The surface our binder covers belongs to ParA, a plasmid partitioning protein from the Pseudomonas syringae group. It takes in the first residues of the chain, a hydrophobic patch on neighbouring strands, and a strand that runs into an aspartate-rich turn.

Here is the target sequence: MSLHLCRIVDGELWIKSQRVCMPYPVDTFLLSGGKVLIRLEPSAGKVFNRNIFAILMTGEVLWQIDESPHGTQADKPFISLCCDDNDQIVVGCWNGVTYAVDAENGEIRVIQFDK

And here is our starting design, a minibinder of 93 residues: NPIPVLTISGIEVILKGRMVTVSYDAEYEGVSFPFHQEILLKKFITDPEKIKRIAVHEIRTNGGAGDNAKYVKDEDGNQVKFVIDPNIKFTQQ

Structure prediction before any mutation:
């Protein structure tokens, strides 16, 4: 019943009646394996590249995504978070690289070098 | 005592290339919330009925239901009736 326990209200993640505090507004969430994955939207002018977290249903942070090791840009946050039709977690980075994310630990691997 | 009901309705599915966007409302205990989700297909799929089945599968998975389950459990393990409106608005862009 995880989907209906989780929602975003005014950029804040709620799990049931508990607000999960994050340093930036929550833009997107995705349910995976009993966890809530969230992507934060950092403020303009702030560099915050590790902007995806996995949150347990207790509100505890399980992991924070690995930073992309590719490209020369300092400011390269993740700009998308979705699943594929085999329930694989897929993220796009500002640097144009697309990664699969290990749902248990936040490790990334390249699945596409586009853009 | 009546079993609480989780109702999924207003399902809209948009296919653009390999991206499927799914939106719907979830109502539980008199409160309704909108949800939005994207699914990246590994292949191009154009059959609307297959896309709808993929979308419904993800909605049911997010609700903690199997593909044919009529009941799910809340965080305390109590039974909740799971109802999904089969009316789906499908758009291909």

Every structure here is computed, and every statement about binding is a prediction from those models, with nothing measured. Each mutant is made from the best design so far, which I call the reference, and is compared with it. Edits are always in the binder.

The mutant with phenylalanine 82 to asparagine is predicted to underperform the reference. Phe82, on the binder's sixth strand, has no consistent contact with ParA, yet the mutant cannot be placed reliably on the target. The contacts don't explain this; perhaps the ring supports the binder's own fold. We keep Phe82.

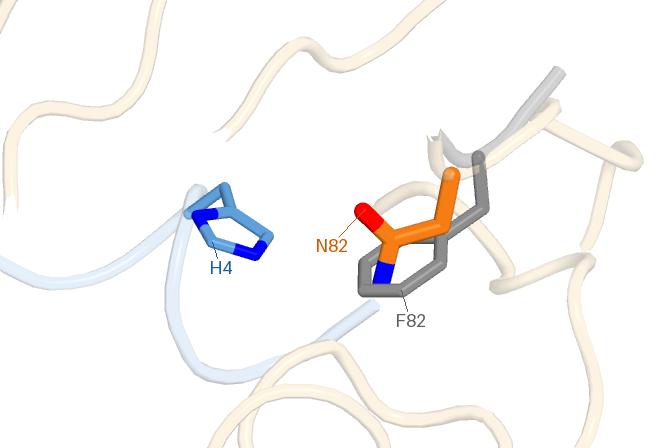
Phenylalanine 82 to asparagine, laid onto the earlier design's pose near target His4, with the old side chain gray, the new one orange and the target's residues blue. Dashes in these pictures mark polar contacts in a single prediction; a bond that most other predictions lack is treated as absent in the text.

Here's the takeaway for valine 31 to glutamate with glutamate 58 to arginine: predicted binding improves. Glu58, on the binder's first helix, holds a negative charge close to target Asp87. Arginine turns that into a salt bridge, lies against target Cys83 and hydrogen-bonds to the backbone of target Leu31. Binder position 31, on the fourth strand, has no stable contact before or after. Arg58 looks the likelier cause, but the edits come together, and both carry forward.

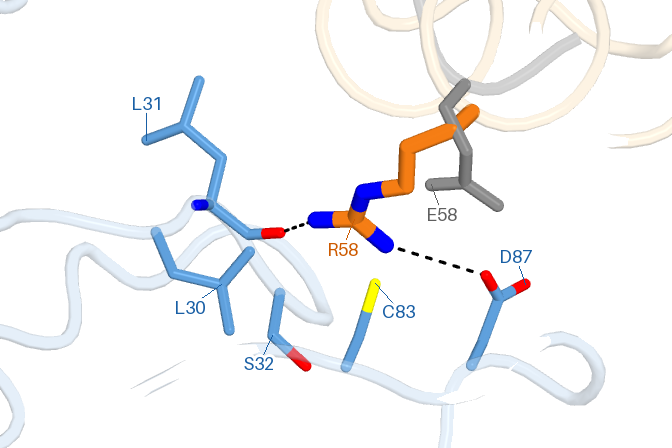
Glutamate 58 to arginine, with target Leu31, Cys83 and Asp87.

Next is lysine 42 to histidine, and modelled affinity improves. From the loop after the binder's fourth strand, lysine rests against target Asp84 and makes a backbone hydrogen bond to Asp85. Histidine retains these and adds hydrogen bonds to the target's Asp84, Asp85 and Asn86. Its ring can donate and accept, which may suit this polar turn. His42 joins the reference.

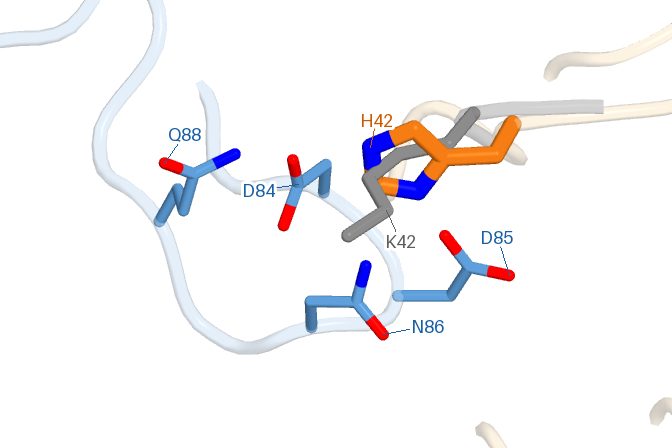
Lysine 42 to histidine, with target Asp84, Asp85 and Asn86.

If I had to sum up histidine 42 to tyrosine plus glutamate 75 to leucine, the prediction would be far worse. In the reference, His42 bonds to the acidic turn, and Glu75, in another binder loop, forms a salt bridge with target Lys16. The mutant has no trustworthy bound arrangement. Tyrosine may be too bulky, and leucine cannot pair with a charge, but we can't apportion the blame. Neither edit stays.

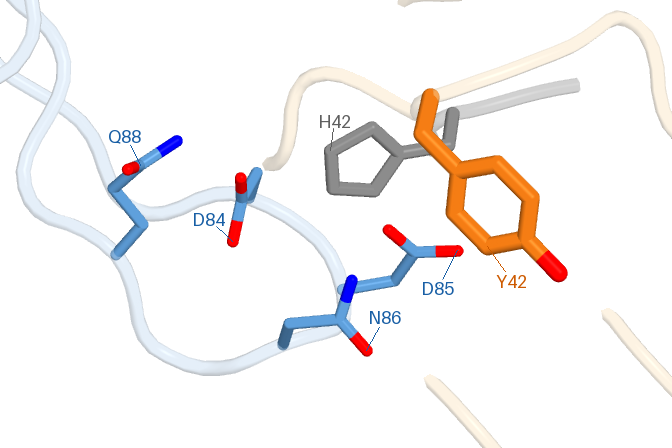
Histidine 42 to tyrosine, with target Asp84, Asp85 and Asn86.

With histidine 57 to arginine in place, the binder is expected to bind worse. This helix residue trades a hydrogen bond to target Asp87 for a salt bridge, and reaches the backbone of target Asp85. Elsewhere, though, the binder's Tyr28 and Phe33 lose target Leu5, and its Phe35 loses target Leu31, while new contacts form with target Leu3 and His4. That rearrangement may outweigh the charge pair, and the reference is unchanged.

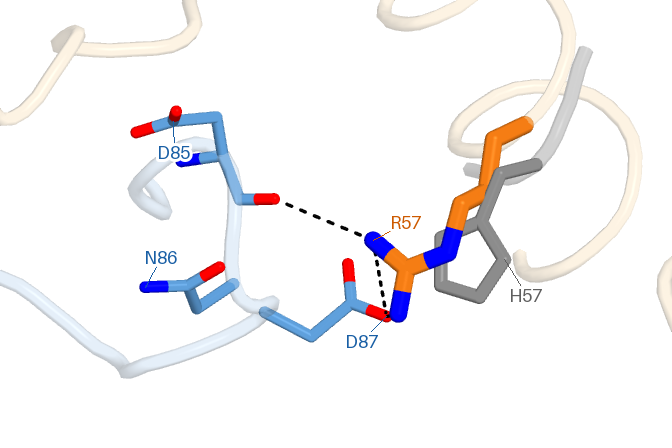
Histidine 57 to arginine, with target Asp85, Asn86 and Asp87.

The verdict on leucine 41 to glutamate is reduced predicted binding. This loop leucine leans on target Asp85. Glutamate puts a like charge there, and binder His42 loses a hydrogen bond to that same aspartate. Repulsion is the natural reading, and we keep leucine.

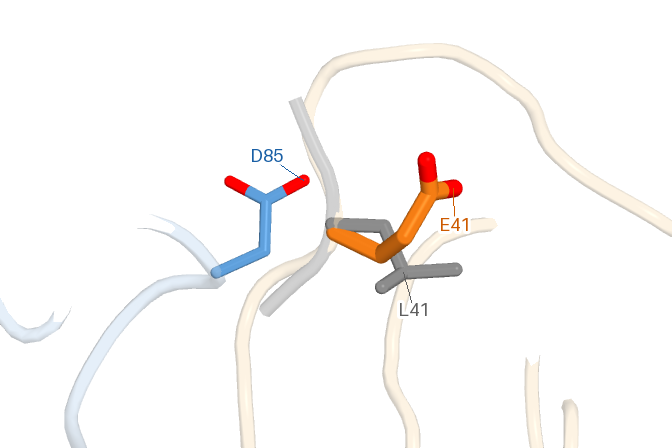
Leucine 41 to glutamate, beside target Asp85.

The mutant with serine 32 to isoleucine outbinds the reference in the model. Either residue only grazes target Arg7, but farther along the fourth strand, binder Glu38 gains a backbone hydrogen bond with target Cys83. Isoleucine favours strand conformations, so it may steady this strand for pairing. We carry it forward.

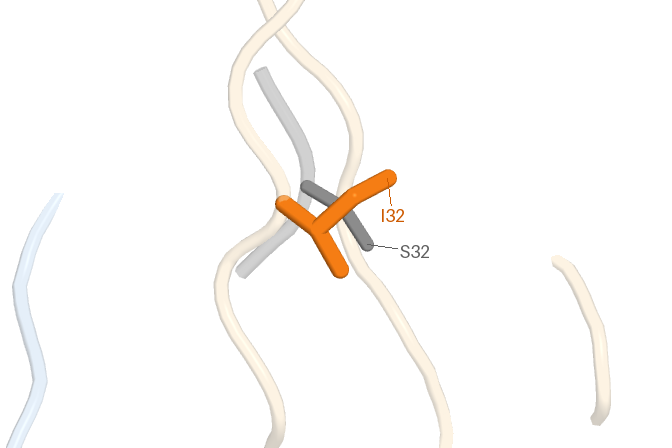
Serine 32 to isoleucine, with no target residue close enough to be drawn.

The takeaway for glycine 63 to phenylalanine is that computed binding improves. Glycine, in the first helix, hardly reaches target Ser2 and Leu3, whereas the ring settles against Leu3. Covering that hydrophobic side chain plausibly helps, as might replacing a flexible glycine in a helix. Phe63 stays.

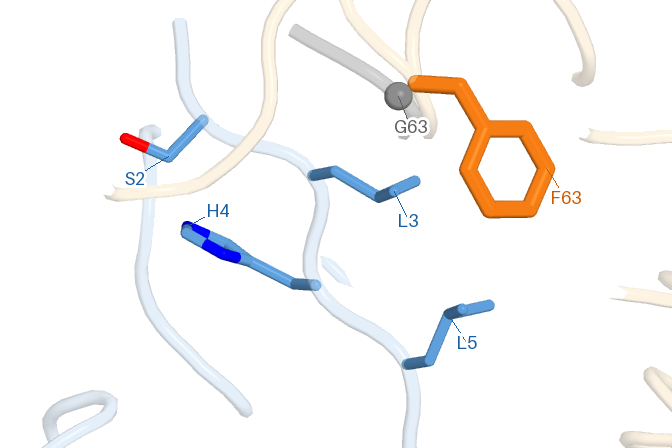
Glycine 63 to phenylalanine, with target Ser2, Leu3, His4 and Leu5.

Now asparagine 62 to tyrosine: predicted affinity worsens sharply. Both side chains contact target Leu31 from the helix, and the losses appear on the binder's fourth strand. Ile32 loses its backbone hydrogen bond to target Arg7, Phe33 leaves target Cys6, and Phe35 leaves target Leu31. I infer that the larger ring wedges the strand away. We retain Asn62.

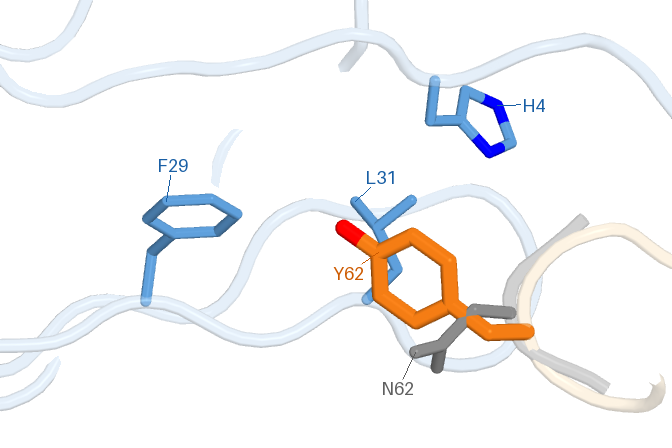
Asparagine 62 to tyrosine, with target His4, Phe29 and Leu31.

In a word, the prediction for histidine 42 to lysine is neutral. The side-chain hydrogen bond to target Asp85 goes, while the backbone one survives. Histidine's earlier advantage over lysine doesn't show here, so it may depend on the surrounding design. His42 remains.

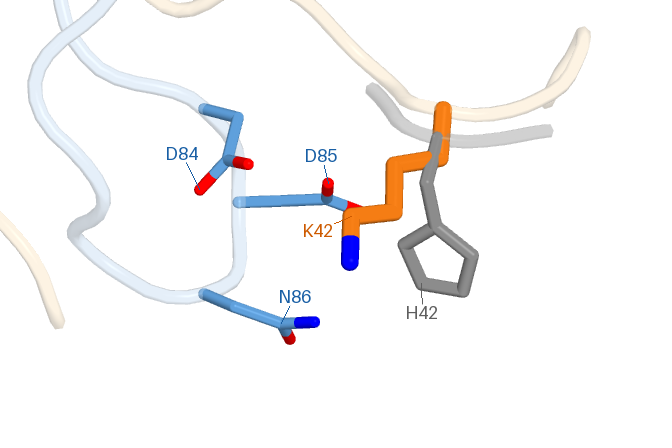
Histidine 42 to lysine, with target Asp84, Asp85 and Asn86.

With histidine 57 to arginine and threonine 61 to phenylalanine in place, the binder is expected to bind better. Both old helix residues only brush target Asp87 in the current reference. Now Arg57 forms a salt bridge with it and Phe61 lies against it. Arg57 alone fared worse in an earlier background, so either its partner or the intervening edits may matter. Both go forward.

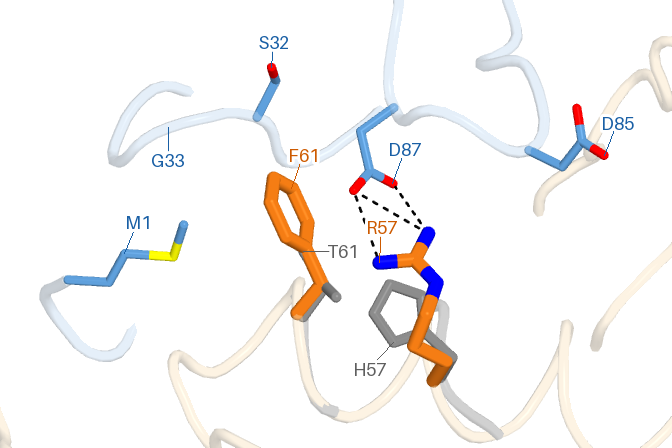
Threonine 61 to phenylalanine and histidine 57 to arginine, with target Met1, Asp85 and Asp87.

The verdict on phenylalanine 44 to lysine with phenylalanine 61 to lysine is unchanged predicted binding. Loop position 44 gives up a marginal contact with target Lys115, while Lys61 stays against target Asp87 and adds a salt bridge. The effects could be small, or they could cancel. Neither edit is kept.

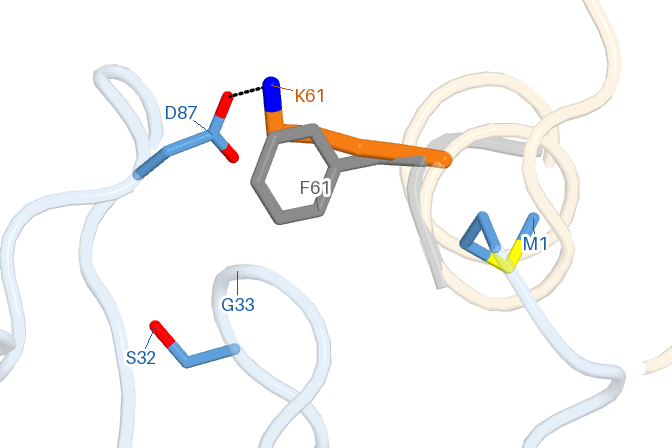
Phenylalanine 61 to lysine, with target Met1, Ser32, Gly33 and Asp87.

The mutant with phenylalanine 61 to isoleucine is predicted to match the reference. Isoleucine makes only glancing contact with target Asp87, while binder Phe44 settles onto target Lys115. An aromatic ring seems dispensable at position 61, though the reference keeps it.

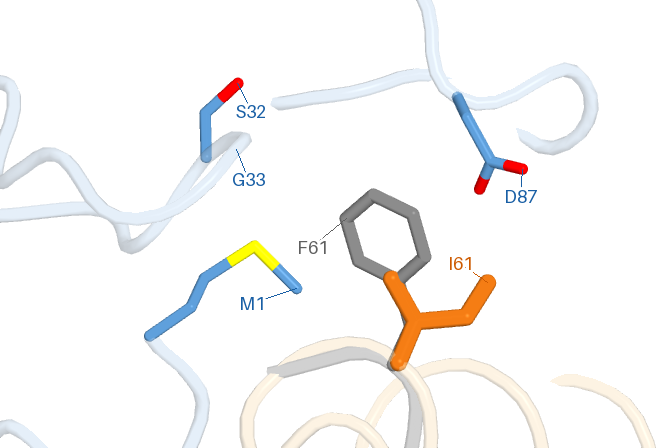
Phenylalanine 61 to isoleucine, with target Met1, Ser32, Gly33 and Asp87.

Here's the takeaway for histidine 42 to threonine: modelled binding holds steady. Threonine loses contact with target Phe113 and hydrogen-bonds to target Asp85 in place of Asp84. The backbone bond to Asp85 persists, as it does with lysine, which may explain the tolerance. We stay with histidine.

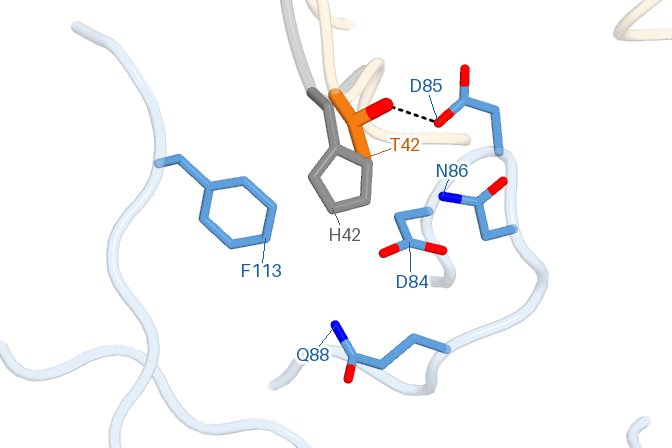
Histidine 42 to threonine, with target Asp84, Asp85 and Phe113.

For phenylalanine 33 to tryptophan, predicted affinity is maintained. From the fourth strand, either ring covers target Leu5, Cys6 and Arg7, and tryptophan also reaches target Lys16. There appears to be room for the larger ring but no reward, so Phe33 remains.

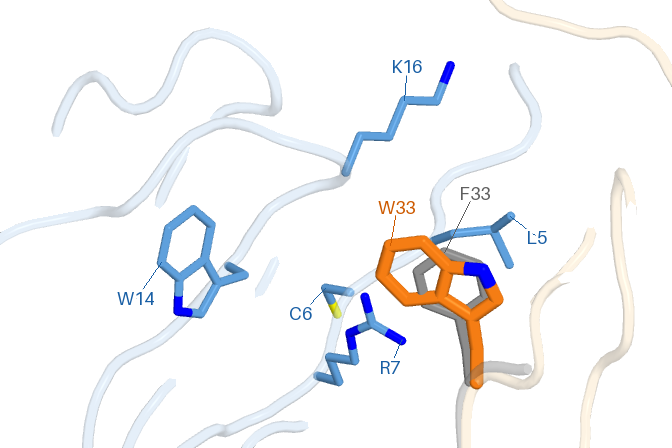
Phenylalanine 33 to tryptophan, with target Leu5, Cys6, Arg7 and Lys16.

If I had to sum up histidine 42 to lysine plus arginine 58 to glutamine, the prediction would be worse. Lys42 keeps the backbone bond to target Asp85 but exchanges the target's Asp84 and Phe113 for Asn86. Gln58 loses the salt bridge and the bond to target Leu31, and scarcely meets target Cys83 and Asp87. Since Lys42 alone was neutral earlier, I suspect position 58. Both edits are dropped.

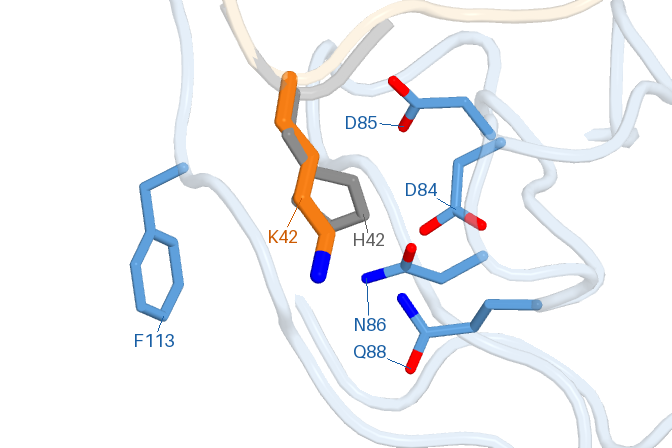
Histidine 42 to lysine, with target Asp84, Asp85, Asn86 and Phe113.

With arginine 58 to lysine in place, the binder is expected to bind worse. Lysine preserves the salt bridge to target Asp87 and the contact with Cys83, but loses the hydrogen bond to the target's Leu31 backbone. Binder Gln37 also parts from target Leu30, and binder Phe61 from target Asp87. Charge alone seems insufficient: arginine's branched tip can bond in several directions at once. We keep it.

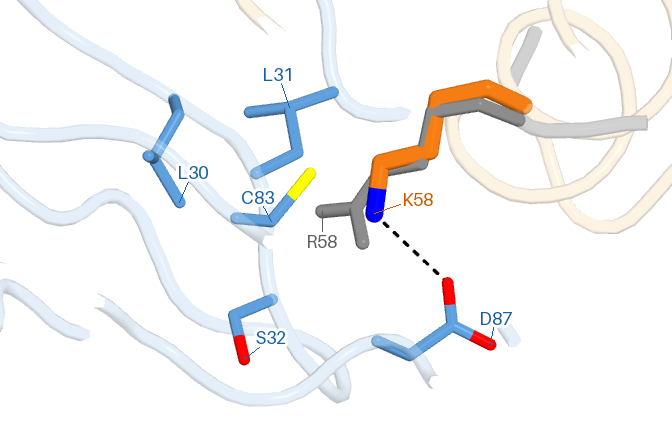
Arginine 58 to lysine, with target Leu30, Leu31, Cys83 and Asp87.

The verdict on arginine 58 to valine is reduced binding in the model. Short and uncharged, valine only skims target Cys83 and Asp87 and makes none of arginine's polar bonds. New contacts elsewhere, including binder Phe63 with target Leu31, apparently don't compensate. Arg58 stays.

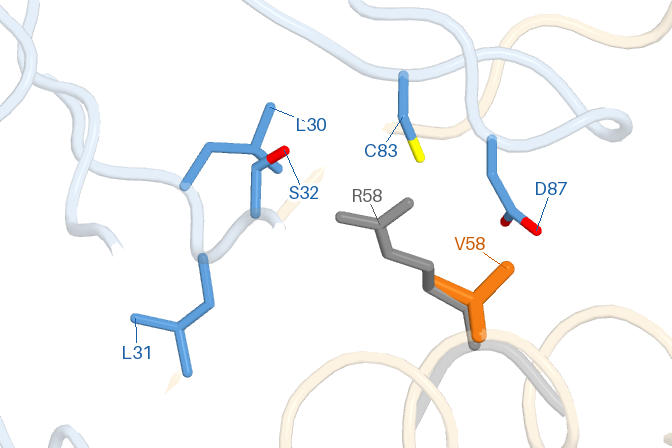
Arginine 58 to valine, with target Leu31, Cys83 and Asp87.

The best design overall is therefore the mutant that brings in Arg57 and Phe61 together. It also carries Glu31, Ile32, His42, Arg58 and Phe63. Its interface is confidently modelled, and it is predicted to bind far better than the start.

Here is its sequence: NPIPVLTISGIEVILKGRMVTVSYDAEYEGEIFPFHQEILLHKFITDPEKIKRIAVRRIRFNFGAGDNAKYVKDEDGNQVKFVIDPNIKFTQQ

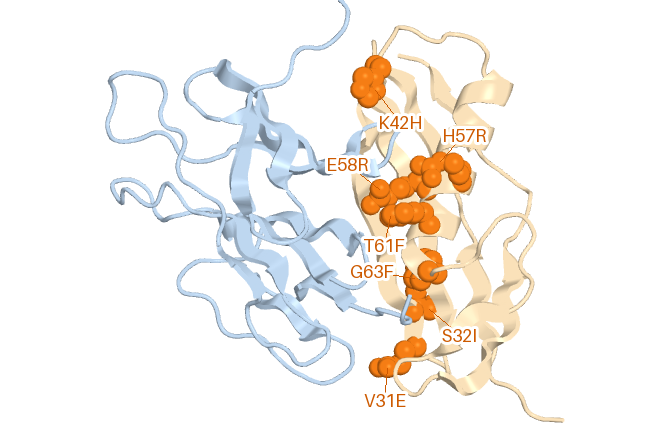
The whole final complex, with the target pale blue, the binder pale orange and the side chains that differ from the start as orange spheres.

So what does this target want? The predictions favour a binder strand whose backbone, at Glu38 and Leu40, pairs with the target around Cys83 and Asp85. A strand-friendly residue at binder position 32 may support that pairing. They favour hydrophobic cover too, with binder Phe33 or tryptophan over target Leu5, Phe35 over target Phe29 and Leu31, and Phe63 on target Leu3.

The clearest preference is arginine at binder position 58, linking target Asp87 to the Leu31 backbone. Nearby, the binder's Arg57 and Phe61 are favoured as a pair, though isoleucine serves as well at 61. Binder position 42 accepts histidine, threonine or, in a later background, lysine. The binder's Glu31 and Glu75 meet target Arg7 and Lys16 in the final model, although neither is tested alone.

In the binder, the predictions argue against negative charge facing the acidic turn, a bulky tyrosine at 62, tyrosine at 42 combined with leucine at 75, and trading Phe82 for a small polar residue such as asparagine.